The target was the sulfur carrier protein ThiS from Vibrio.

Target sequence: MNNITIEVNGDEQEIPSGATLIDVIEVLNLPSNGCVFSINNTIVSKNKWSMTPLNSGDSISLFQAFAGG

Starting minibinder sequence: SPEEAEIEKFKKKLFSIIVRLFKGQPVAIEEVAKVANEVLGVKSLRENKKIGGLAKKLLRILREAKAAGEKRPDPRTAYFYLVLIIEAILDQ

Co-folded model of the target and the binder:
Amino acid sequence: MNNITIEVNGDEQEIPSGATLIDVIEVLNLPSNGCVFSINNTIVSKNKWSMTPLNSGDSISLFQAFAGG
Amino acid sequence: SPEEAEIEKFKKKLFSIIVRLFKGQPVAIEEVAKVANEVLGVKSLRENKKIGGLAKKLLRILREAKAAGEKRPDPRTAYFYLVLIIEAILDQ
Repeated sequence: MNNITIEVNGDEQEIPSGATLIDVIEVLNLPSNGCVFSINNTIVSKNKWSMTPLNSGDSISLFQAFAGG
Repeated sequence: SPEEAEIEKFKKKLFSIIVRLFKGQPVAIEEVAKVANEVLGVKSLRENKKIGGLAKKLLRILREAKAAGEKRPDPRTAYFYLVLIIEAILDQ
């Protein structure tokens, strides 16, 4: 299995080919509640995180709500 | 379904405002209020306690800001509620 390169909030990450969005969330210890993720400017519902494979060059954005707004 | 299509349209509107707020771009009170009212205009969303509650609370905050003479909401507050609203819509 080869690695692919993706971006998370503009920072490059190297992950195994075949990884899904949930894998990246877990590996990078990203929040899974109070937030929204997009891939290439398209929102990905939480129930689809485990079923959404990533491709080289994908851009992941995290939009986290802040407590005490 | 027609309701699902309407909700997808709302999700896109919500997301575009979230991105603008995230980037520090100006967003008018009226833009945020319109989207919050559109959420409350869909019965299934309004009756969801989390979604409806968040939208109503956001509208109260916007009303108070408008009454104080402001043209724009506090961007961190608007961002907070909009992210939670769209997350709750996605989770239902």

All structures and outcomes below were computed, and none has been tested by experiment.

## Design 1: T77N and L90H

Both mutations fell in binder helix 5, where T77 had no steady contact with the target and L90 rested against target I43 and S45. The variant was predicted to lose much of the starting design's affinity and was dropped. No reliable bound structure emerged. Histidine may have been too polar to replace leucine beside I43, though a contribution from T77N could not be excluded.

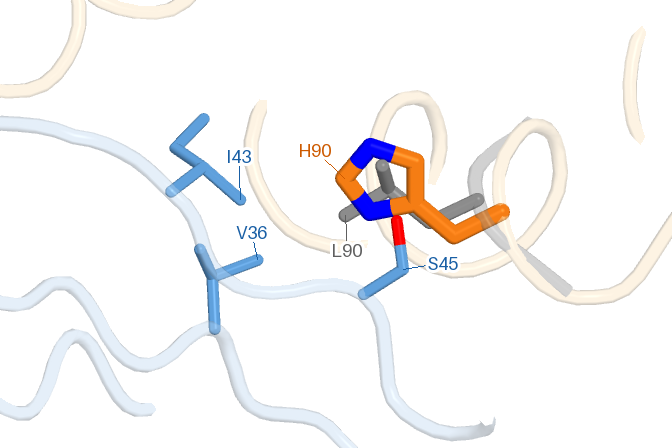
L90H near target V36, I43 and S45, with the old side chain in gray, the new one in orange and target residues in blue. In every panel, a dashed line is a polar contact in that particular model; the description keeps to bonds found in a majority of the models.

## Design 2: E64K

E64K reversed a charge in binder helix 4, at a position with no steady target contact. The sequence containing it was modelled to bind about as tightly as the starting design, which remained the best design so far. The lysine found no lasting partner on the target either, probably explaining why the charge mattered so little.

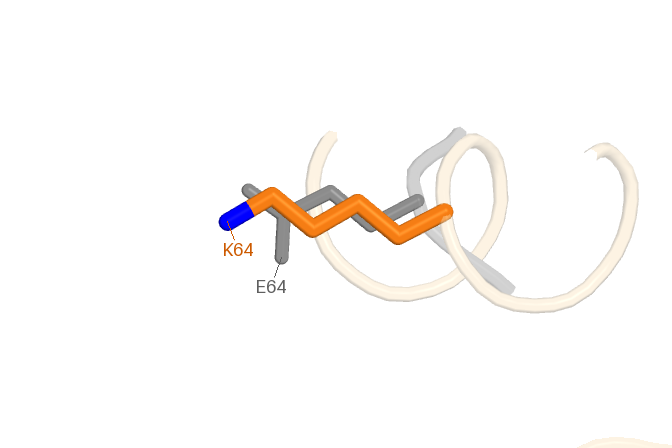
E64K, with no target residue close enough to be drawn.

## Design 3: I86L and E87W

In binder helix 5, I86 touched target I43, while E87 lay against target G34, hydrogen-bonded to its backbone and formed a salt bridge with target K46. Relative to the best design so far, predicted binding deteriorated sharply, and the pair was rejected. The binder could not be placed with confidence. Tryptophan lacks the carboxylate behind those polar interactions, a plausible cause, although the two mutations were not separated.

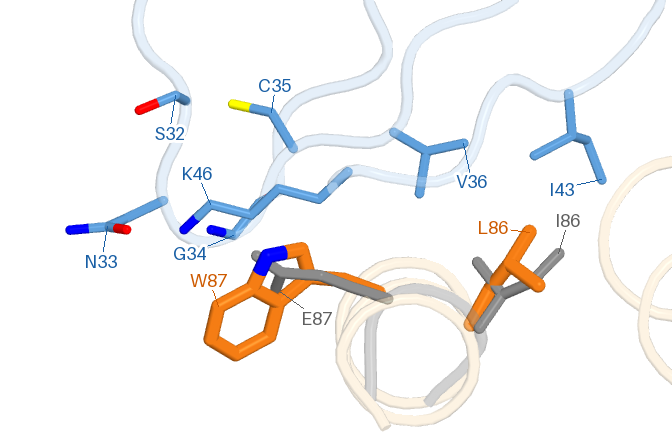
E87W and I86L near target G34, V36, I43 and K46.

## Design 4: I18F and V19M

I18 and V19, neighbors in binder helix 1, both leaned on target F63. Assessed against the target, the double variant showed a large loss in computed affinity and was discarded. Its position on the target was uncertain. Both replacements were larger, so either may have crowded the F63 ring.

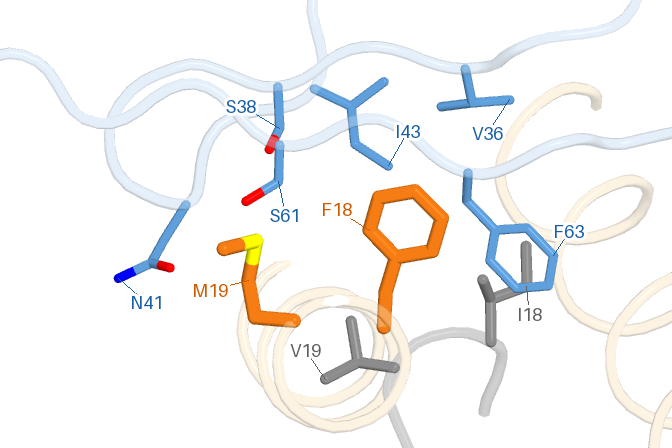
I18F and V19M near target S38, I43, S61 and F63.

## Design 5: F15Y and F80I

F15 in binder helix 1 contacted target S38, N41, I43 and F63, and F80 in binder helix 5 covered target A65 and F66. Predicted binding deteriorated greatly after these mutations, leaving the starting design in place. No dependable complex was obtained. Burying a tyrosine hydroxyl or fitting a branched isoleucine against the target loop could each have been costly.

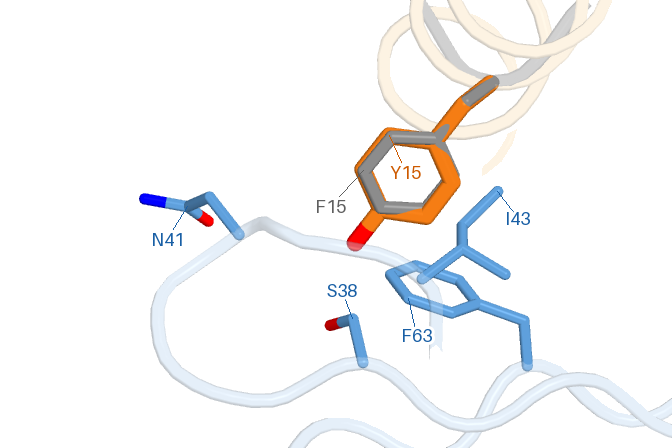
F15Y laid onto the earlier design's pose, near target S38, N41, I43 and F63.

## Design 6: F80S

F80S replaced the binder ring lying on target A65 and F66 with a small polar side chain. The predicted affinity marked a large improvement over the best design so far, and F80S was carried forward. Serine still touched A65 and added a hydrogen bond to the backbone of F66, while binder R76 came into contact with F66. Removing the ring probably let this target loop settle closer to helix 5.

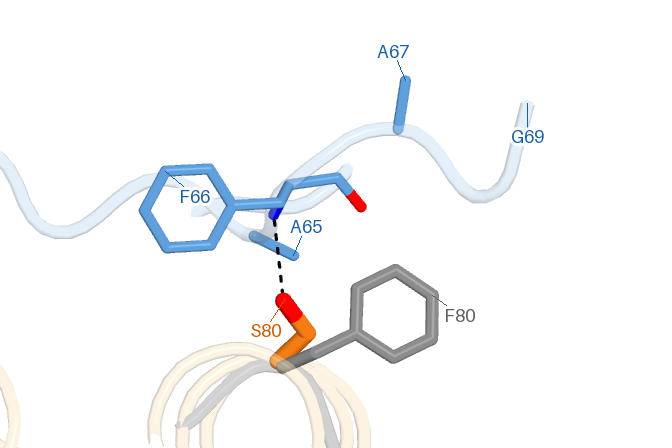
F80S near target A65, F66, A67 and G69.

## Design 7: L84E and L90Q

In helix 5 of the F80S binder, L84 sat against target G34 and A65, and L90 against target I43 and S45. The variant was predicted to lose a great deal of affinity and was set aside. It gave no trustworthy binding arrangement. Both mutations put polar groups where leucines had covered the target, and the cost of stripping water from them may have been too high.

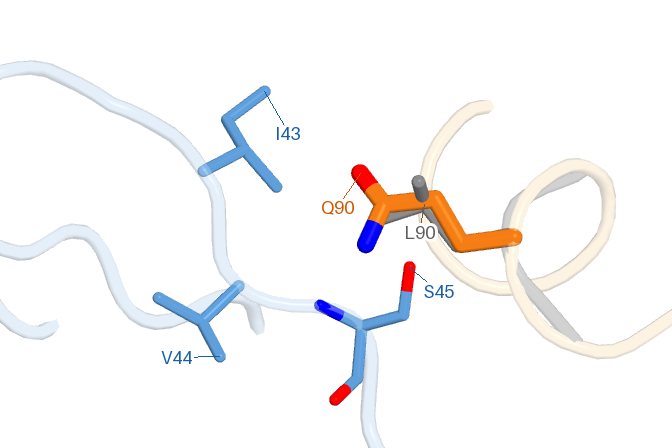
L90Q laid onto the earlier design's pose, near target I43, V44 and S45.

## Design 8: E87D

E87D shortened the acidic binder side chain that reached target K46 and the backbone of target G34. The sequence containing it was modelled to bind more loosely, so glutamate stayed. Aspartate kept the packing, hydrogen bond and salt bridge, and binder D91 gained its own salt bridge to K46. The contacts therefore did not explain the decline; perhaps the shorter side chain made them with poorer geometry.

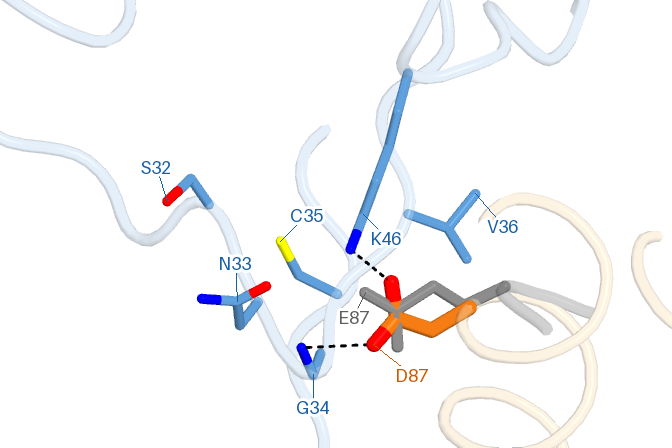
E87D near target N33, G34, C35 and K46.

## Design 9: F15R

F15R put a positive charge in binder helix 1, where F15 now lay against target I43 and F63. Compared with the best design so far, computed binding deteriorated severely, and the mutation was dropped. No convincing bound structure was found. Those nonpolar target side chains likely offered little compensation for burying a charge.

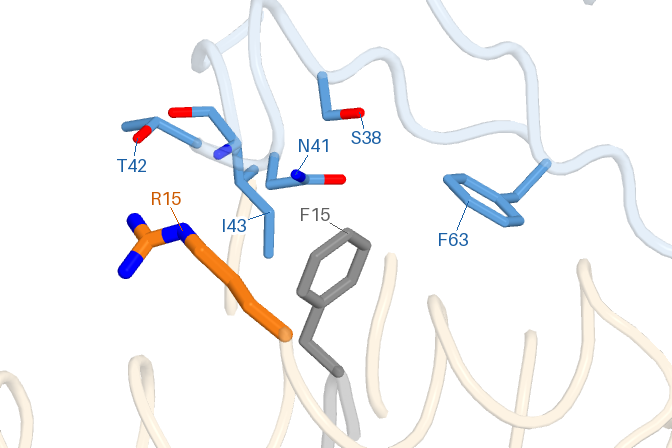
F15R laid onto the earlier design's pose, near target S38, N41, I43 and F63.

## Design 10: R76V and E87L

In binder helix 5, R76 touched target F66, and E87 held target G34 and K46 through polar interactions. Evaluated against the target, the variant showed a large loss in predicted affinity and was not kept. Valine still reached F66, and leucine met target G34 and V36, but the hydrogen bond and salt bridge were gone. Binder S80 also lost its packing with target A65, and binder V83 with target C35 and F63. Removing the glutamate may have unseated the helix, though R76V could have contributed.

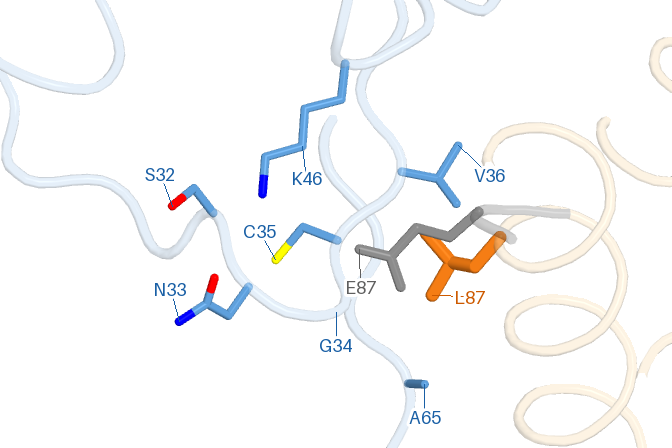
E87L near target G34, V36, K46 and A65.

## Design 11: F15L and F22S

These mutations removed aromatic rings from binder helix 1, where F15 touched target I43 and F63, and F22 also met F63. Modelled binding deteriorated steeply afterward, and both were rejected. Leucine retained the partners of F15, but serine made no steady contact. Binder Y79 parted from target F66, and binder V83 from target C35. Thinner packing around F63 was a likely cause, with each mutation's share unresolved.

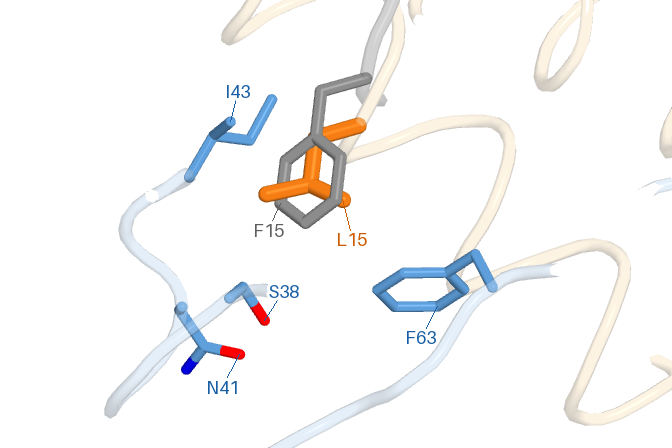
F15L near target S38, N41, I43 and F63.

## Design 12: S80V and L84T

Binder S80 touched target A65 and hydrogen-bonded to the backbone of target F66, while binder L84, a helical turn away, covered target G34 and A65. Predicted affinity registered a large decline from the best design so far, which was retained. Valine touched F66 without the hydrogen bond, and threonine only grazed A65. Binder R76 and Y79 lost F66, and binder V83 lost target C35, suggesting that the new branched side chains held the target less snugly.

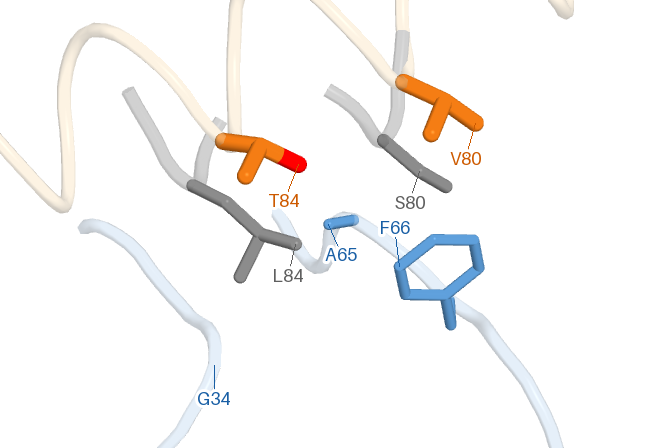
S80V and L84T near target G34, A65 and F66.

## Design 13: S80L

S80L changed only the binder serine that met target A65 and the backbone of target F66. The variant was expected to lose much of its affinity, so serine stayed. Leucine touched both residues but made no hydrogen bond. Binder R76 and Y79 again lost F66, and binder V83 lost target F63. As with the original phenylalanine, a bulky nonpolar group here seemed to make its own contacts at its neighbors' expense.

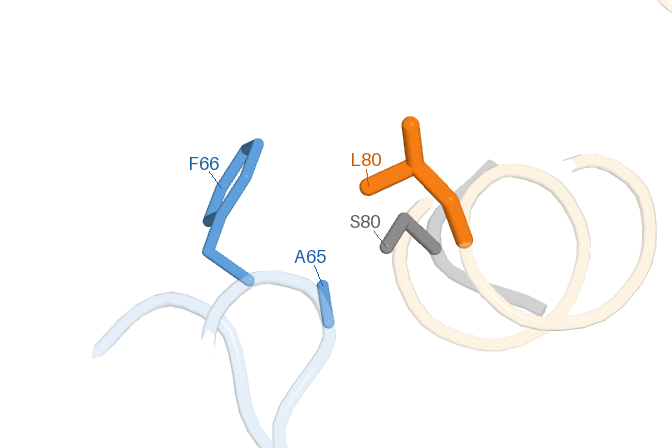
S80L near target A65 and F66.

## Design 14: F15S

F15S cut back the binder side chain that spanned target I43 and F63. The sequence containing it was predicted to bind far more loosely and was discarded. Serine reached I43 but no longer F63, suggesting that this position needed enough nonpolar bulk to cover both.

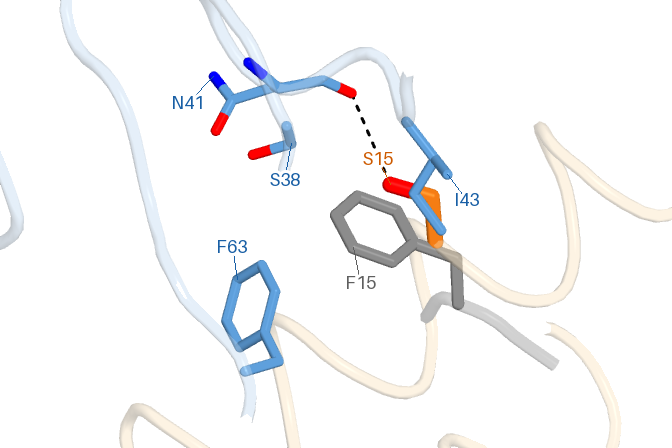
F15S near target S38, N41, I43 and F63.

## Design 15: Y79H

Y79 in binder helix 5 lay along target F63, Q64 and F66 and hydrogen-bonded to the Q64 backbone. Relative to the best design so far, predicted binding deteriorated with Y79H, and tyrosine was kept. Histidine held on to F63 alone. Its shorter side chain probably could not span the distance to the target backbone as tyrosine had.

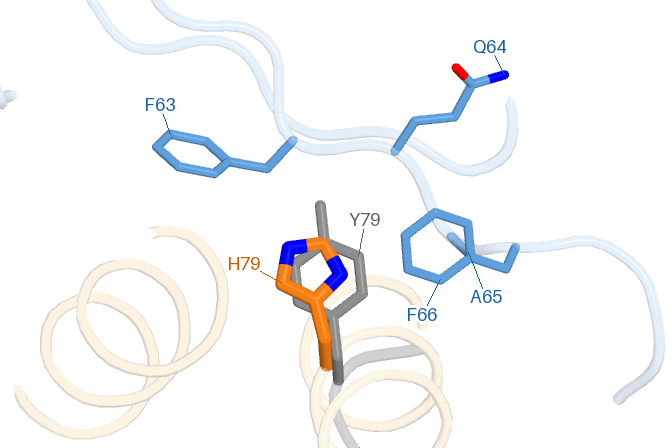
Y79H near target F63, Q64, A65 and F66.

## Design 16: R76M and V83A

In binder helix 5, R76 rested on target F66, and V83 nestled among target C35, F63 and A65. Set against the target, the variant showed a large loss in computed affinity and was dropped. Its bound arrangement remained unresolved. Alanine may have left a cavity in the middle of the interface, but its effect could not be separated from that of R76M.

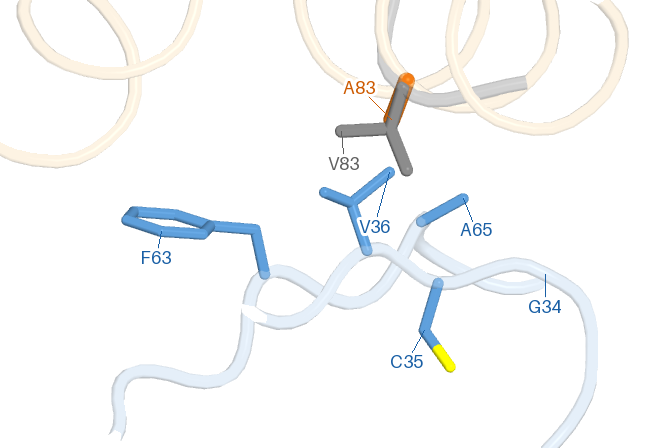
V83A laid onto the earlier design's pose, near target C35, V36, F63 and A65.

## Design 17: V83R

V83R placed a long, charged side chain where the binder's valine met target C35, F63 and A65. Predicted binding deteriorated heavily after this mutation, and valine was retained. The binder had no reliable placement. This compact, largely nonpolar site probably had neither room for arginine nor a partner for its charge.

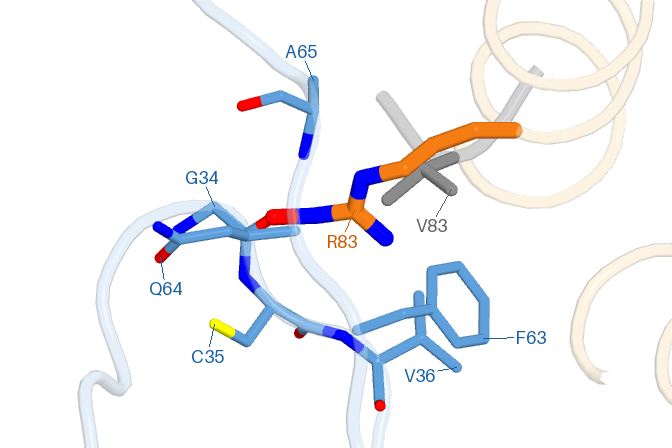
V83R near target C35, V36, F63 and A65.

## Design 18: F22H and I86L

F22 in binder helix 1 touched target F63, and I86 in binder helix 5 touched target V36 and I43. Predicted affinity showed an improvement over the best design so far, and both mutations were carried forward. Histidine kept a ring against F63, while leucine touched only V36. No new contact explained the gain, and neither mutation could be credited alone. The result did suggest that E87W had been the main liability in design 3, which also contained I86L.

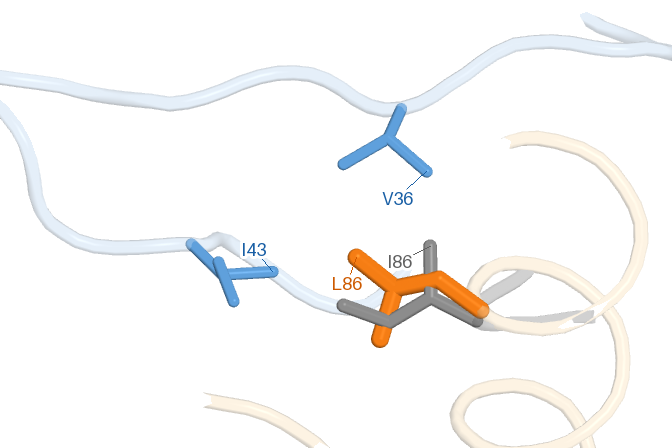
I86L near target V36 and I43.

## Final design

The best design overall was design 18, carrying F22H, F80S and I86L. It was predicted to bind far better than the starting design, with a confidently modelled interface.

Final sequence: SPEEAEIEKFKKKLFSIIVRLHKGQPVAIEEVAKVANEVLGVKSLRENKKIGGLAKKLLRILREAKAAGEKRPDPRTAYSYLVLILEAILDQ

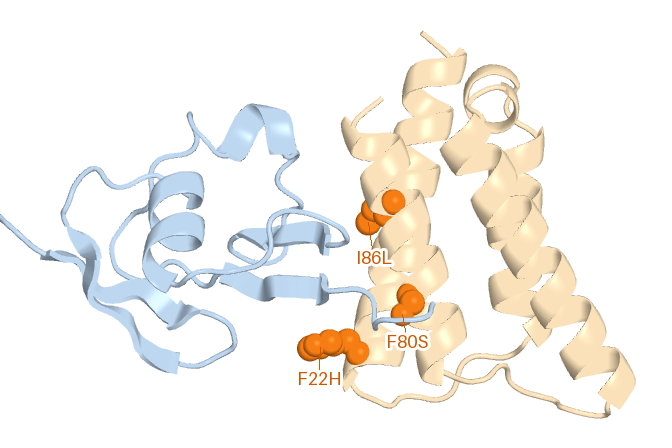
The final complex, with the target in pale blue, the binder in pale orange and side chains that differ from the start as orange spheres.

## What the predictions favored

The predictions favored a binder that covered the nonpolar surface around target F63 and I43 with close-fitting side chains. Binder helix 1 surrounded F63 with F15, I18, V19 and a ring at position 22. Position 15 favored a large nonpolar residue, with serine and arginine both costly. Binder helix 5 supplied a compact valine at 83 and leucines at 84, 86 and 90, although those leucine positions were varied only in paired mutations.

Around that core, the favored polar side chains were those able to reach the target backbone: binder Y79 to target Q64, binder S80 to target F66, and binder E87 to target G34, with a salt bridge to target K46 as well. Length appeared to matter, since histidine at 79 and aspartate at 87 each lowered predicted affinity. The clearest preference was for a small hydrogen-bonding residue at 80, where serine far outperformed phenylalanine and leucine.

On the binder, the predictions argued against nonpolar bulk at 80 and arginine at 15 or 83. Less directly, paired mutations argued against enlarging 18 and 19, making 84 or 90 polar, and removing the acid at 87.